# Side chains at the interface of a minibinder and an endonuclease

The starting design is an 82-residue minibinder with four helices, and it sits on its target, an endonuclease, mainly through helices 2 and 3. Every structure and binding effect described here is predicted by computation, not measured.

Target sequence: MTRINVVPPSELHDKHLLAEYRELPRVFGASKKWHARGGRVRDLPKTYRLGKGHVLFFYDKLQFCFSRQMAIYKECKRRGFNVQYAPSHDLIGWAPNYLLGNYLPTRAALRINRQRIRERLATMKA

Starting binder sequence: DKFIEKIWNIMNAIIGASEKELLELFDEFDDAFAKKLGKKLSPTILAELMEEFYDILDEHEENGMTFEEFEKIALKILKEYQ

Predicted structure:
Amino acid sequence: MTRINVVPPSELHDKHLLAEYRELPRVFGASKKWHARGGRVRDLPKTYRLGKGHVLFFYDKLQFCFSRQMAIYKECKRRGFNVQYAPSHDLIGWAPNYLLGNYLPTRAALRINRQRIRERLATMKA
Amino acid sequence: DKFIEKIWNIMNAIIGASEKELLELFDEFDDAFAKKLGKKLSPTILAELMEEFYDILDEHEENGMTFEEFEKIALKILKEYQ
Repeated sequence: MTRINVVPPSELHDKHLLAEYRELPRVFGASKKWHARGGRVRDLPKTYRLGKGHVLFFYDKLQFCFSRQMAIYKECKRRGFNVQYAPSHDLIGWAPNYLLGNYLPTRAALRINRQRIRERLATMKA
Repeated sequence: DKFIEKIWNIMNAIIGASEKELLELFDEFDDAFAKKLGKKLSPTILAELMEEFYDILDEHEENGMTFEEFEKIALKILKEYQ
């Protein structure tokens, strides 16, 4: 499954939306630990990808991740799912400005993400 | 192998973990690898390792995975870092 999508949350099947709601906020703790141990932005992947480096790509894009978690939360609420916690600014309040990057998905990133979503839908059992 | 079984248990605990539990499990993961390899790995390499092990379990999410299946793949990954 794709842990962090870049398509609008409305494009996600219920199962994929709920999976991202659970998985996306893990980036904040992972990035915090990586930074505290001397992680360097120059070592991060340069492009959105699947597989190795998928989450690592976002370690300096925490503003994007926070905004996306809010969008995911709102879409879950719109669909009537019982999701209890909107993301707290404490998730990123520790971060230096150079880790609080935004991200505008590229055409290539959207294509990669949509193709993976189609593949996962094709193997689902309803 | 006791090391692979420890990683297996850590990764399965991560799947259901709260934010506080996650930070502790991340530390256990990192410490287990430092002890096994007898050296410190960079935080970026450790994060890549975590992603690789997580992807093993994620790829088998709908069908489940036995420890033996996990061990076979995990040993291949471990060889890349020895």

Binder helix 2 lies along the target helix that carries Arg26, Lys33 and Arg37. Helix 3 runs from target Trp34, past the target's Lys52 to Leu56 stretch, to its N-terminus. Each mutant is compared with the parent sequence, meaning the best design up to that point.

## The contact faces of helices 2 and 3

The first mutant combines Leu23Gln and Asp55Glu. Binder Leu23 rests against target Gly29, while Asp55, on helix 3, only grazes target Arg3, Gly51 and Lys52. Computed binding is essentially unchanged, and the parent sequence stays. Gln23 hydrogen-bonds to the backbone of target Gly29, and Glu55 just reaches target Met1, so the mutant seems to trade modest contacts for others of similar value.

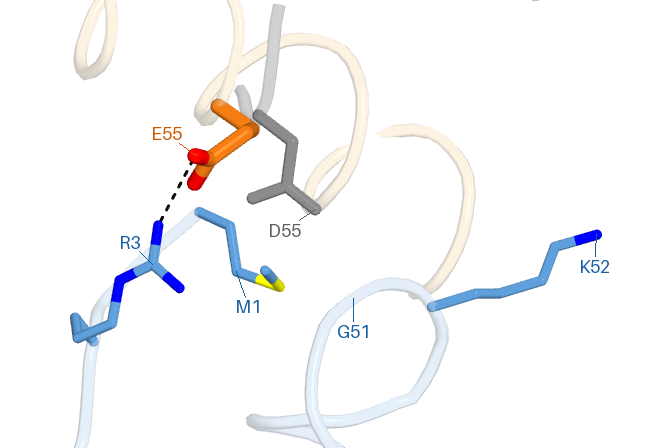
Asp55Glu near target Met1, Arg3, Gly51 and Lys52, with the old side chain in gray, the new one in orange and target residues in blue. Here and below, any dashes link polar atoms that lie close in one sampled model; a bond that most other predictions lack is treated as absent in the text.

Next, Glu51Trp and Tyr54Trp go into helix 3 together. Binder Glu51 hydrogen-bonds to the target backbone from Gly53 through Leu56, and Tyr54 lies against target Arg3 and Glu23, with a hydrogen bond to the latter. The pair gives a predicted loss. No reliable bound structure emerges, so there are no new contacts to inspect. Two indole rings may be too bulky for this face, but the blame cannot be divided between them.

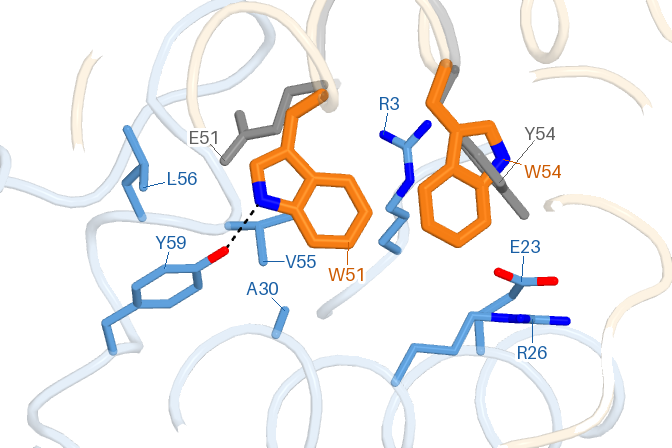
Glu51Trp and Tyr54Trp with target Arg3, Glu23, Arg26, Ala30, Val55, Leu56 and Tyr59.

Tyr54Trp alone replaces the ring beside target Arg3 and Glu23 while leaving binder Glu51 in place. Computed binding goes down. The tryptophan contacts target Arg3 and Arg26 and leaves target Glu23, which now has the like charge of binder Asp58 nearby. The larger ring probably fits this site less well, and that repulsion may add to the cost.

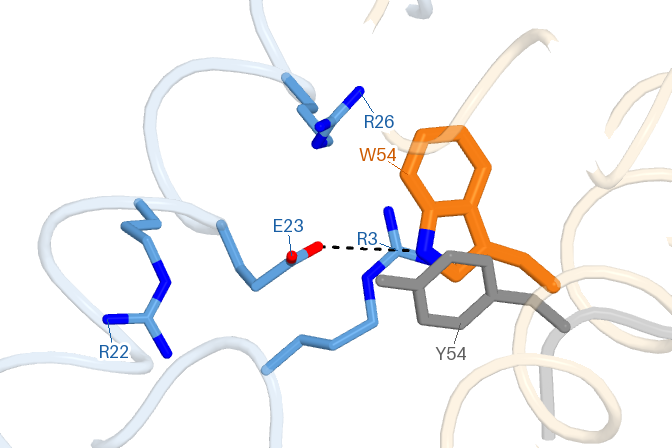
Tyr54Trp among target Arg3, Arg22, Glu23 and Arg26.

Asp58Ser changes the residue one turn further along helix 3, which leans on target Met1 and hydrogen-bonds to its backbone. The result is a predicted gain, and Ser58 joins the parent sequence. The serine itself hardly touches target Met1. Elsewhere, binder Glu51 gains a salt bridge to target Arg3 and a hydrogen bond to target Tyr59, while binder Glu48 takes over its bond to the backbone of target Gly53. The benefit may come from this rearrangement, or from having one less acid in the neighborhood of target Glu23.

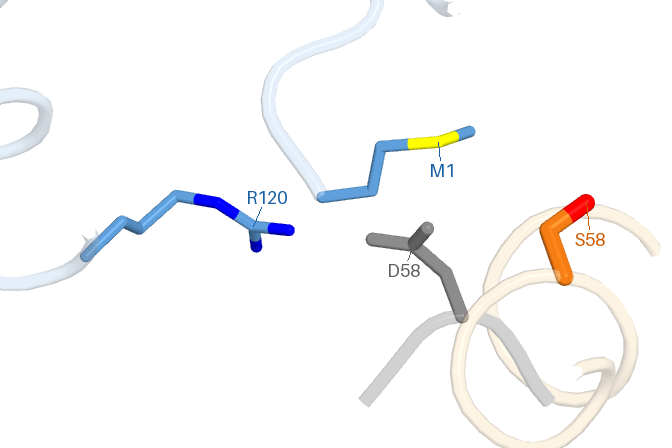
Asp58Ser with target Met1 and Arg120.

In this new parent sequence, binder Tyr54 contacts target Arg3, Glu23 and Arg26 and hydrogen-bonds to the latter two. Tyr54Gln exchanges its ring for a flexible amide. The predicted effect is negative. Gln54 touches only target Arg3, and binder Glu51 loses its new links to target Arg3 and Tyr59. Flat rings pack well against arginine side chains, and glutamine likely offers too little of that surface.

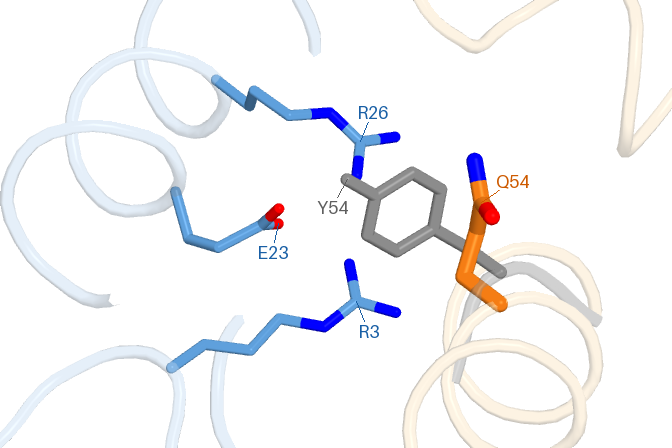
Tyr54Gln beside target Arg3, Glu23 and Arg26.

Glu51Arg reverses the charge of a binder residue that currently pairs with target Arg3, rests on target Val55 and hydrogen-bonds to target Tyr59. The predicted loss is large, and the complex cannot be modelled with confidence. A reasonable inference is that a long, positive side chain is repelled by target Arg3 and lacks room against the nearby backbone.

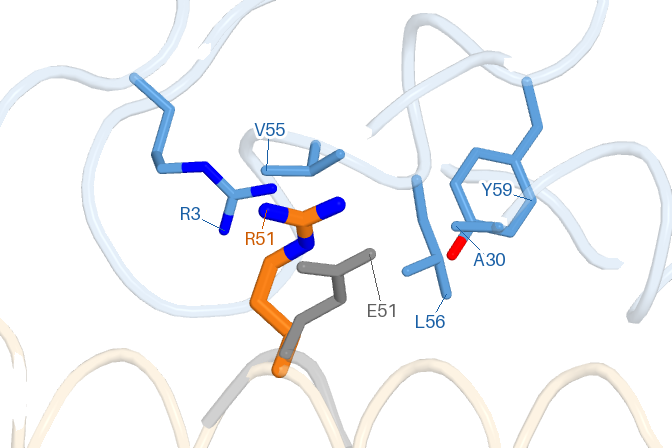
Glu51Arg laid onto the parent's pose, with target Arg3, Ala30, Val55, Leu56 and Tyr59.

## Around the target helix from Arg22 to Arg37

Phe26Tyr adds a hydroxyl to the helix 2 ring that covers target Gly29, Ala30 and Lys33. Computed binding goes up, so the mutation is carried forward with Asp58Ser. Tyr26 covers the same residues, and the only addition is a distant contact between binder Glu62 and target Lys15. The contacts do not really explain this gain.

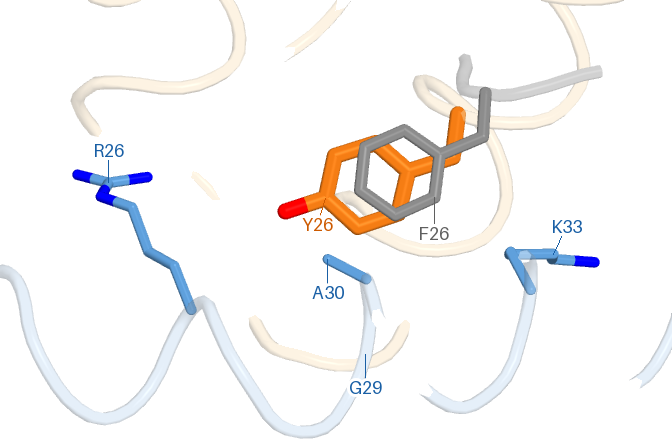
Phe26Tyr next to target Arg26, Gly29, Ala30 and Lys33.

The following mutant pairs Asp27Gly with Glu52Asp. Binder Asp27 forms salt bridges with target Lys33 and Arg37, whereas Glu52 only brushes target Lys52. Together the mutations are predicted to be very harmful. Gly27 scarcely reaches target Arg37, Asp52 remains marginal, and binder Tyr26 comes away from target Gly29 and Ala30. The lost salt bridges and glycine's low helix propensity make position 27 the likelier cause, although this mutant does not isolate it.

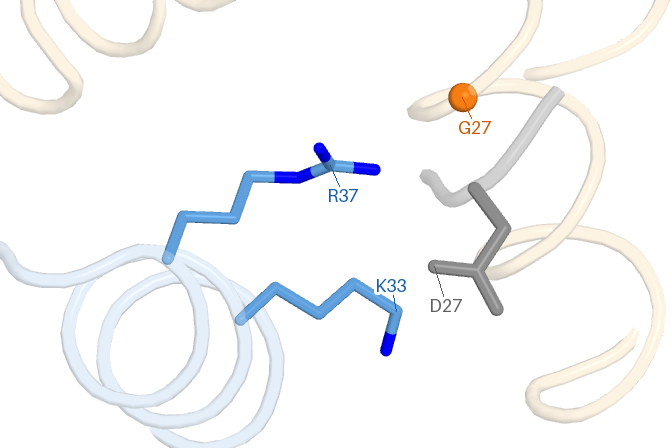
Asp27Gly opposite target Lys33 and Arg37.

Glu52Asp is then combined with Tyr54Phe. Binder Glu52 has only its light contact with target Lys52, while Tyr54 sits against target Arg3, Glu23 and Arg26 and hydrogen-bonds to that glutamate. Computed binding rises sharply, and both mutations enter the parent sequence. Asp52 has no lasting target contact, and Phe54 stays against target Arg3 and Arg26.

The whole binder also shifts. Its Ile14 and Ala17 backbones now hydrogen-bond to target Arg22, its Glu19 bonds to target Tyr21, and its Tyr26 leaves target Gly29, Ala30 and Lys33. Removing the hydroxyl's tether to target Glu23 while keeping the ring may allow this new seating, but the credit belongs to the pair.

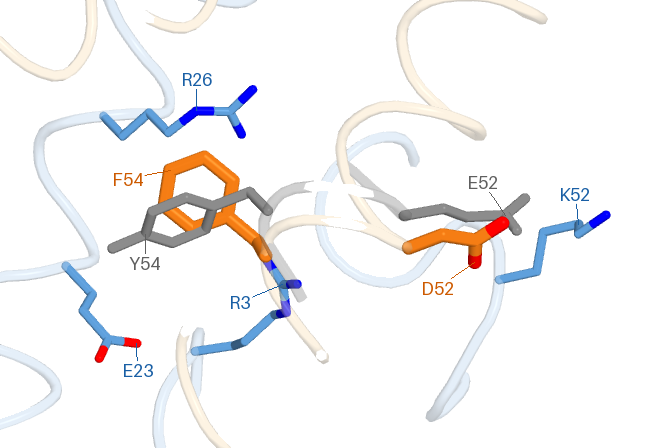
Tyr54Phe and Glu52Asp with target Arg3, Glu23, Arg26 and Lys52.

Lys40Glu flips a charge at the end of binder helix 2, where the lysine has no persistent partner on the target. The predicted effect is neutral, and the mutation is not kept. Glu40 finds no partner either, though the backbone of binder Phe54 picks up a hydrogen bond to target Arg3. Position 40 is probably too far from the target for its charge to matter much.

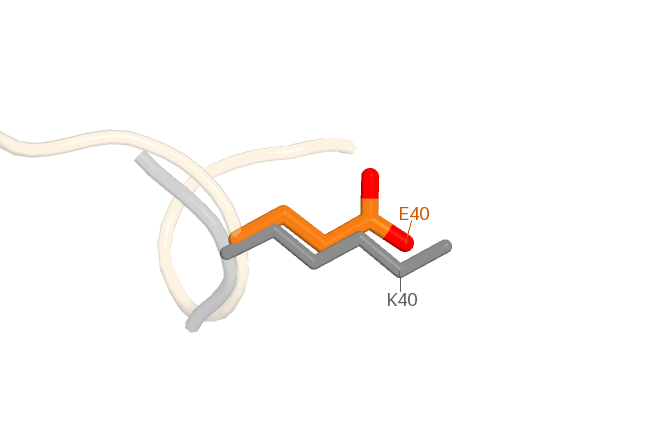
Lys40Glu, with no target residue close enough to be drawn.

Asp27Thr acts on the binder aspartate that, in the current pose, lies against target Lys33 and forms a salt bridge with it. Computed binding falls steeply. Thr27 makes only glancing contact with target Lys33 and Arg37, and the binder moves again. Its Tyr26 returns to target Gly29 and Ala30, while the bonds from its Ile14, Ala17 and Glu19 to target Arg22 and Tyr21 disappear. Taken with the glycine mutant, this suggests that the carboxylate at position 27 holds helix 2 in place on the basic patch.

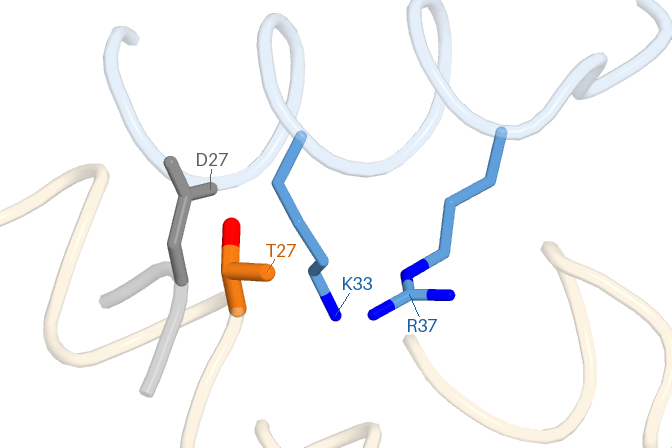
Asp27Thr near target Lys33 and Arg37, with the old binder laid onto the new pose.

## Helix 3 along target Trp34 and Gly53 to Tyr59

Glu51Asn puts a shorter, neutral side chain where the binder's glutamate once again hydrogen-bonds to the target backbone from Gly53 through Leu56. It is predicted to be harmless, but brings no gain and is not adopted. Asn51 stays against target Val55 and hydrogen-bonds to target Arg26 and Tyr59 instead. These bonds apparently compensate, so a negative charge does not seem essential here.

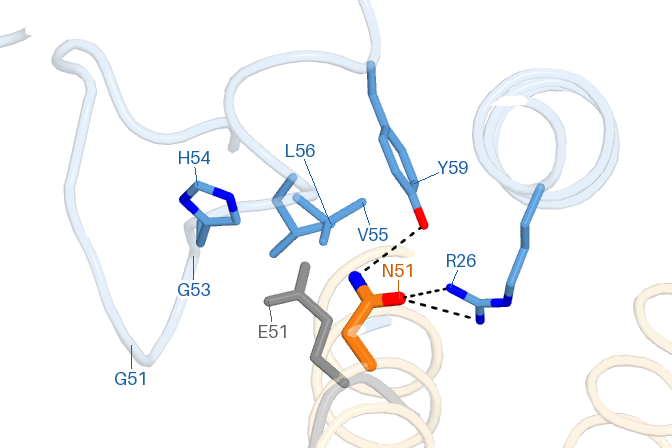
Glu51Asn with target Arg26, Gly51, Gly53 to Leu56 and Tyr59.

Another mutant joins Glu21Asp to Glu51Asn. Binder Glu21, on helix 2, has no stable target contact, and Glu51 holds the same stretch of target backbone as before. Computed binding stays level with that of the parent sequence. Asp21 remains off the interface, and Asn51 again bonds to target Arg26 and Tyr59. Shortening an acid that has no partner presumably changes little.

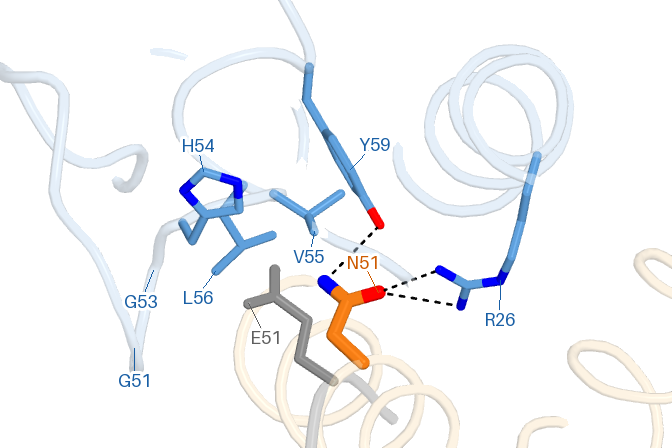
Glu51Asn in the mutant that also carries Glu21Asp, near target Arg26, Gly53 to Leu56 and Tyr59.

Pro43Tyr alters the start of binder helix 3, where the proline nestles against target Trp34, Arg37, Gly38 and Gly39. The predicted effect is strongly negative. Tyr43 keeps those neighbors and even adds hydrogen bonds to target Arg40 and Asp43, while binder Thr44 loses its contact with that aspartate. The contacts alone do not account for such a drop. Proline is compact and well suited to a helix's first turn, and its shape may matter more than the added bonds.

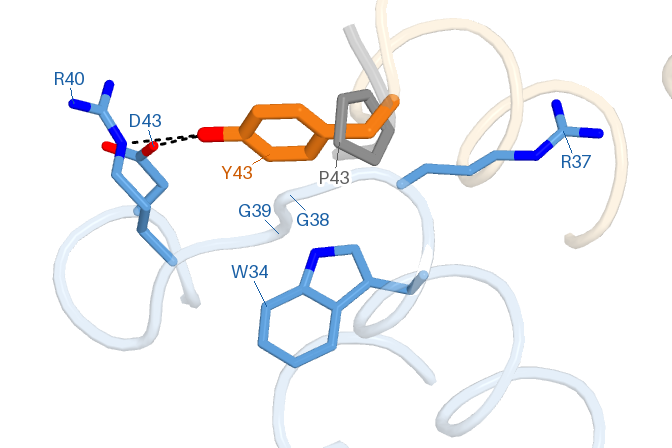
Pro43Tyr beside target Trp34, Arg37, Gly38, Gly39, Arg40 and Asp43.

Glu51Asn and Glu61Gln together neutralize two acids on helix 3. The first binds the target backbone at Gly53 to Leu56, and the second sits near the like charge of target Glu23. Neither a gain nor a loss is predicted, so the parent sequence stands. Asn51 bonds to target Arg26 and Tyr59, Gln61 skims target Arg22 and Glu23, and binder Asp31 loses a salt bridge to target Lys33. Either the repulsion at position 61 is minor or other changes offset its removal.

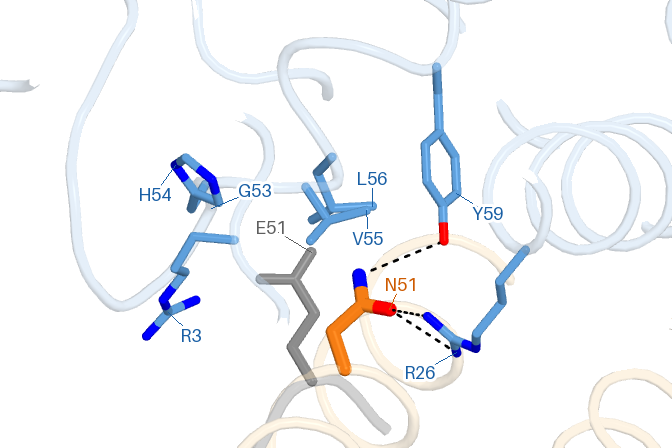
Glu51Asn in the mutant that also carries Glu61Gln, with target Arg3, Arg26, Gly53 to Leu56 and Tyr59.

## Beside target Arg26

Met50Gln makes a helix 3 position more polar, at a spot where the methionine only just meets target Arg26. Computed binding holds steady, and Met50 stays. The glutamine touches that arginine just as lightly, which suggests that neither side chain contributes much to the interface.

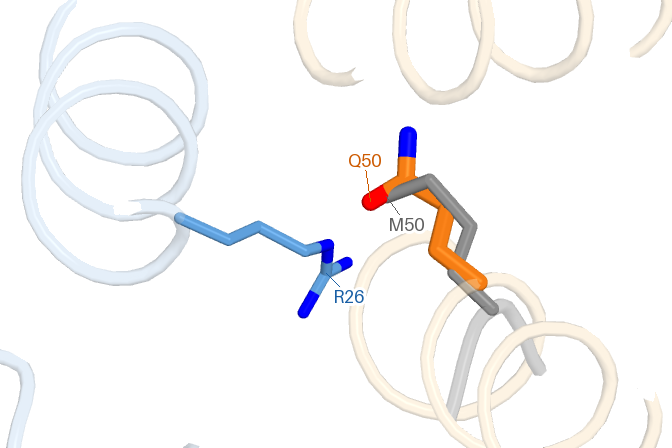
Met50Gln next to target Arg26.

Tyr26Arg replaces the binder ring that now lies on target Arg26 and hydrogen-bonds to the backbone of target Arg22. The mutation is predicted to make little difference and is left out. The binder's new arginine preserves both interactions and adds a salt bridge to target Glu23, but packing is lost elsewhere, at target Pro25, Trp34 and Val83. These changes may cancel. In this pose, the position appears to accept either long hydrogen-bond donor.

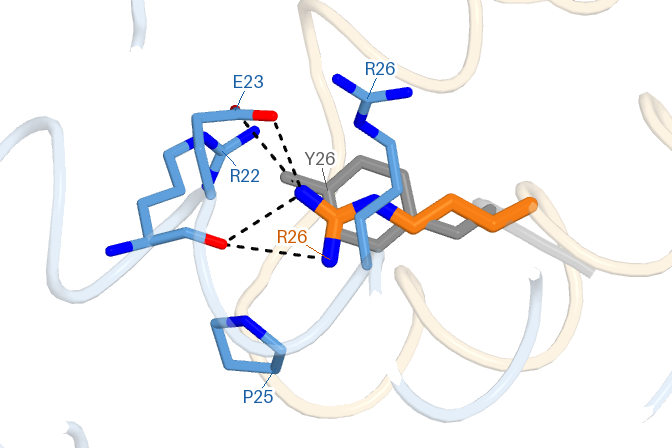
Binder Tyr26Arg among target Arg22, Glu23, Pro25 and Arg26.

## The interface as a whole

The best design overall carries Phe26Tyr, Glu52Asp, Tyr54Phe and Asp58Ser. It shows a large predicted gain over the start, and its interface is modelled with confidence.

Final binder sequence: DKFIEKIWNIMNAIIGASEKELLELYDEFDDAFAKKLGKKLSPTILAELMEDFFDILSEHEENGMTFEEFEKIALKILKEYQ

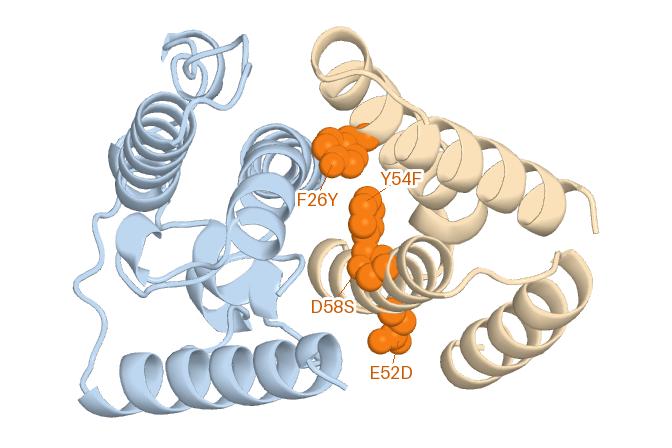
The final complex, with the target in pale blue, the binder in pale orange and the side chains that differ from the start as orange spheres.

On helix 2, the predictions favor acids facing the target's basic helix, above all binder Asp27 at target Lys33, alongside binder Asp30 and Asp31. Binder position 26 suits tyrosine, with arginine about equal in the final pose. That pose also places the binder's Ile14 and Ala17 backbones at target Arg22, and its Glu19 against target Tyr21 and Val83 to Tyr85, although no mutant tests these positions directly.

On helix 3, the predictions favor proline at 43, a polar hydrogen-bonding residue such as glutamate or asparagine at 51, and a small neutral serine at 58. Position 54 prefers a six-membered aromatic ring against target Arg3 and Arg26, and does best as phenylalanine accompanied by Asp52. Binder positions 21, 40, 50 and 61 tolerate the substitutions tried. The changes to avoid, as predicted, are removing the acid at 27, putting a bulky tyrosine at 43, placing arginine at 51, and using tryptophan or glutamine at 54.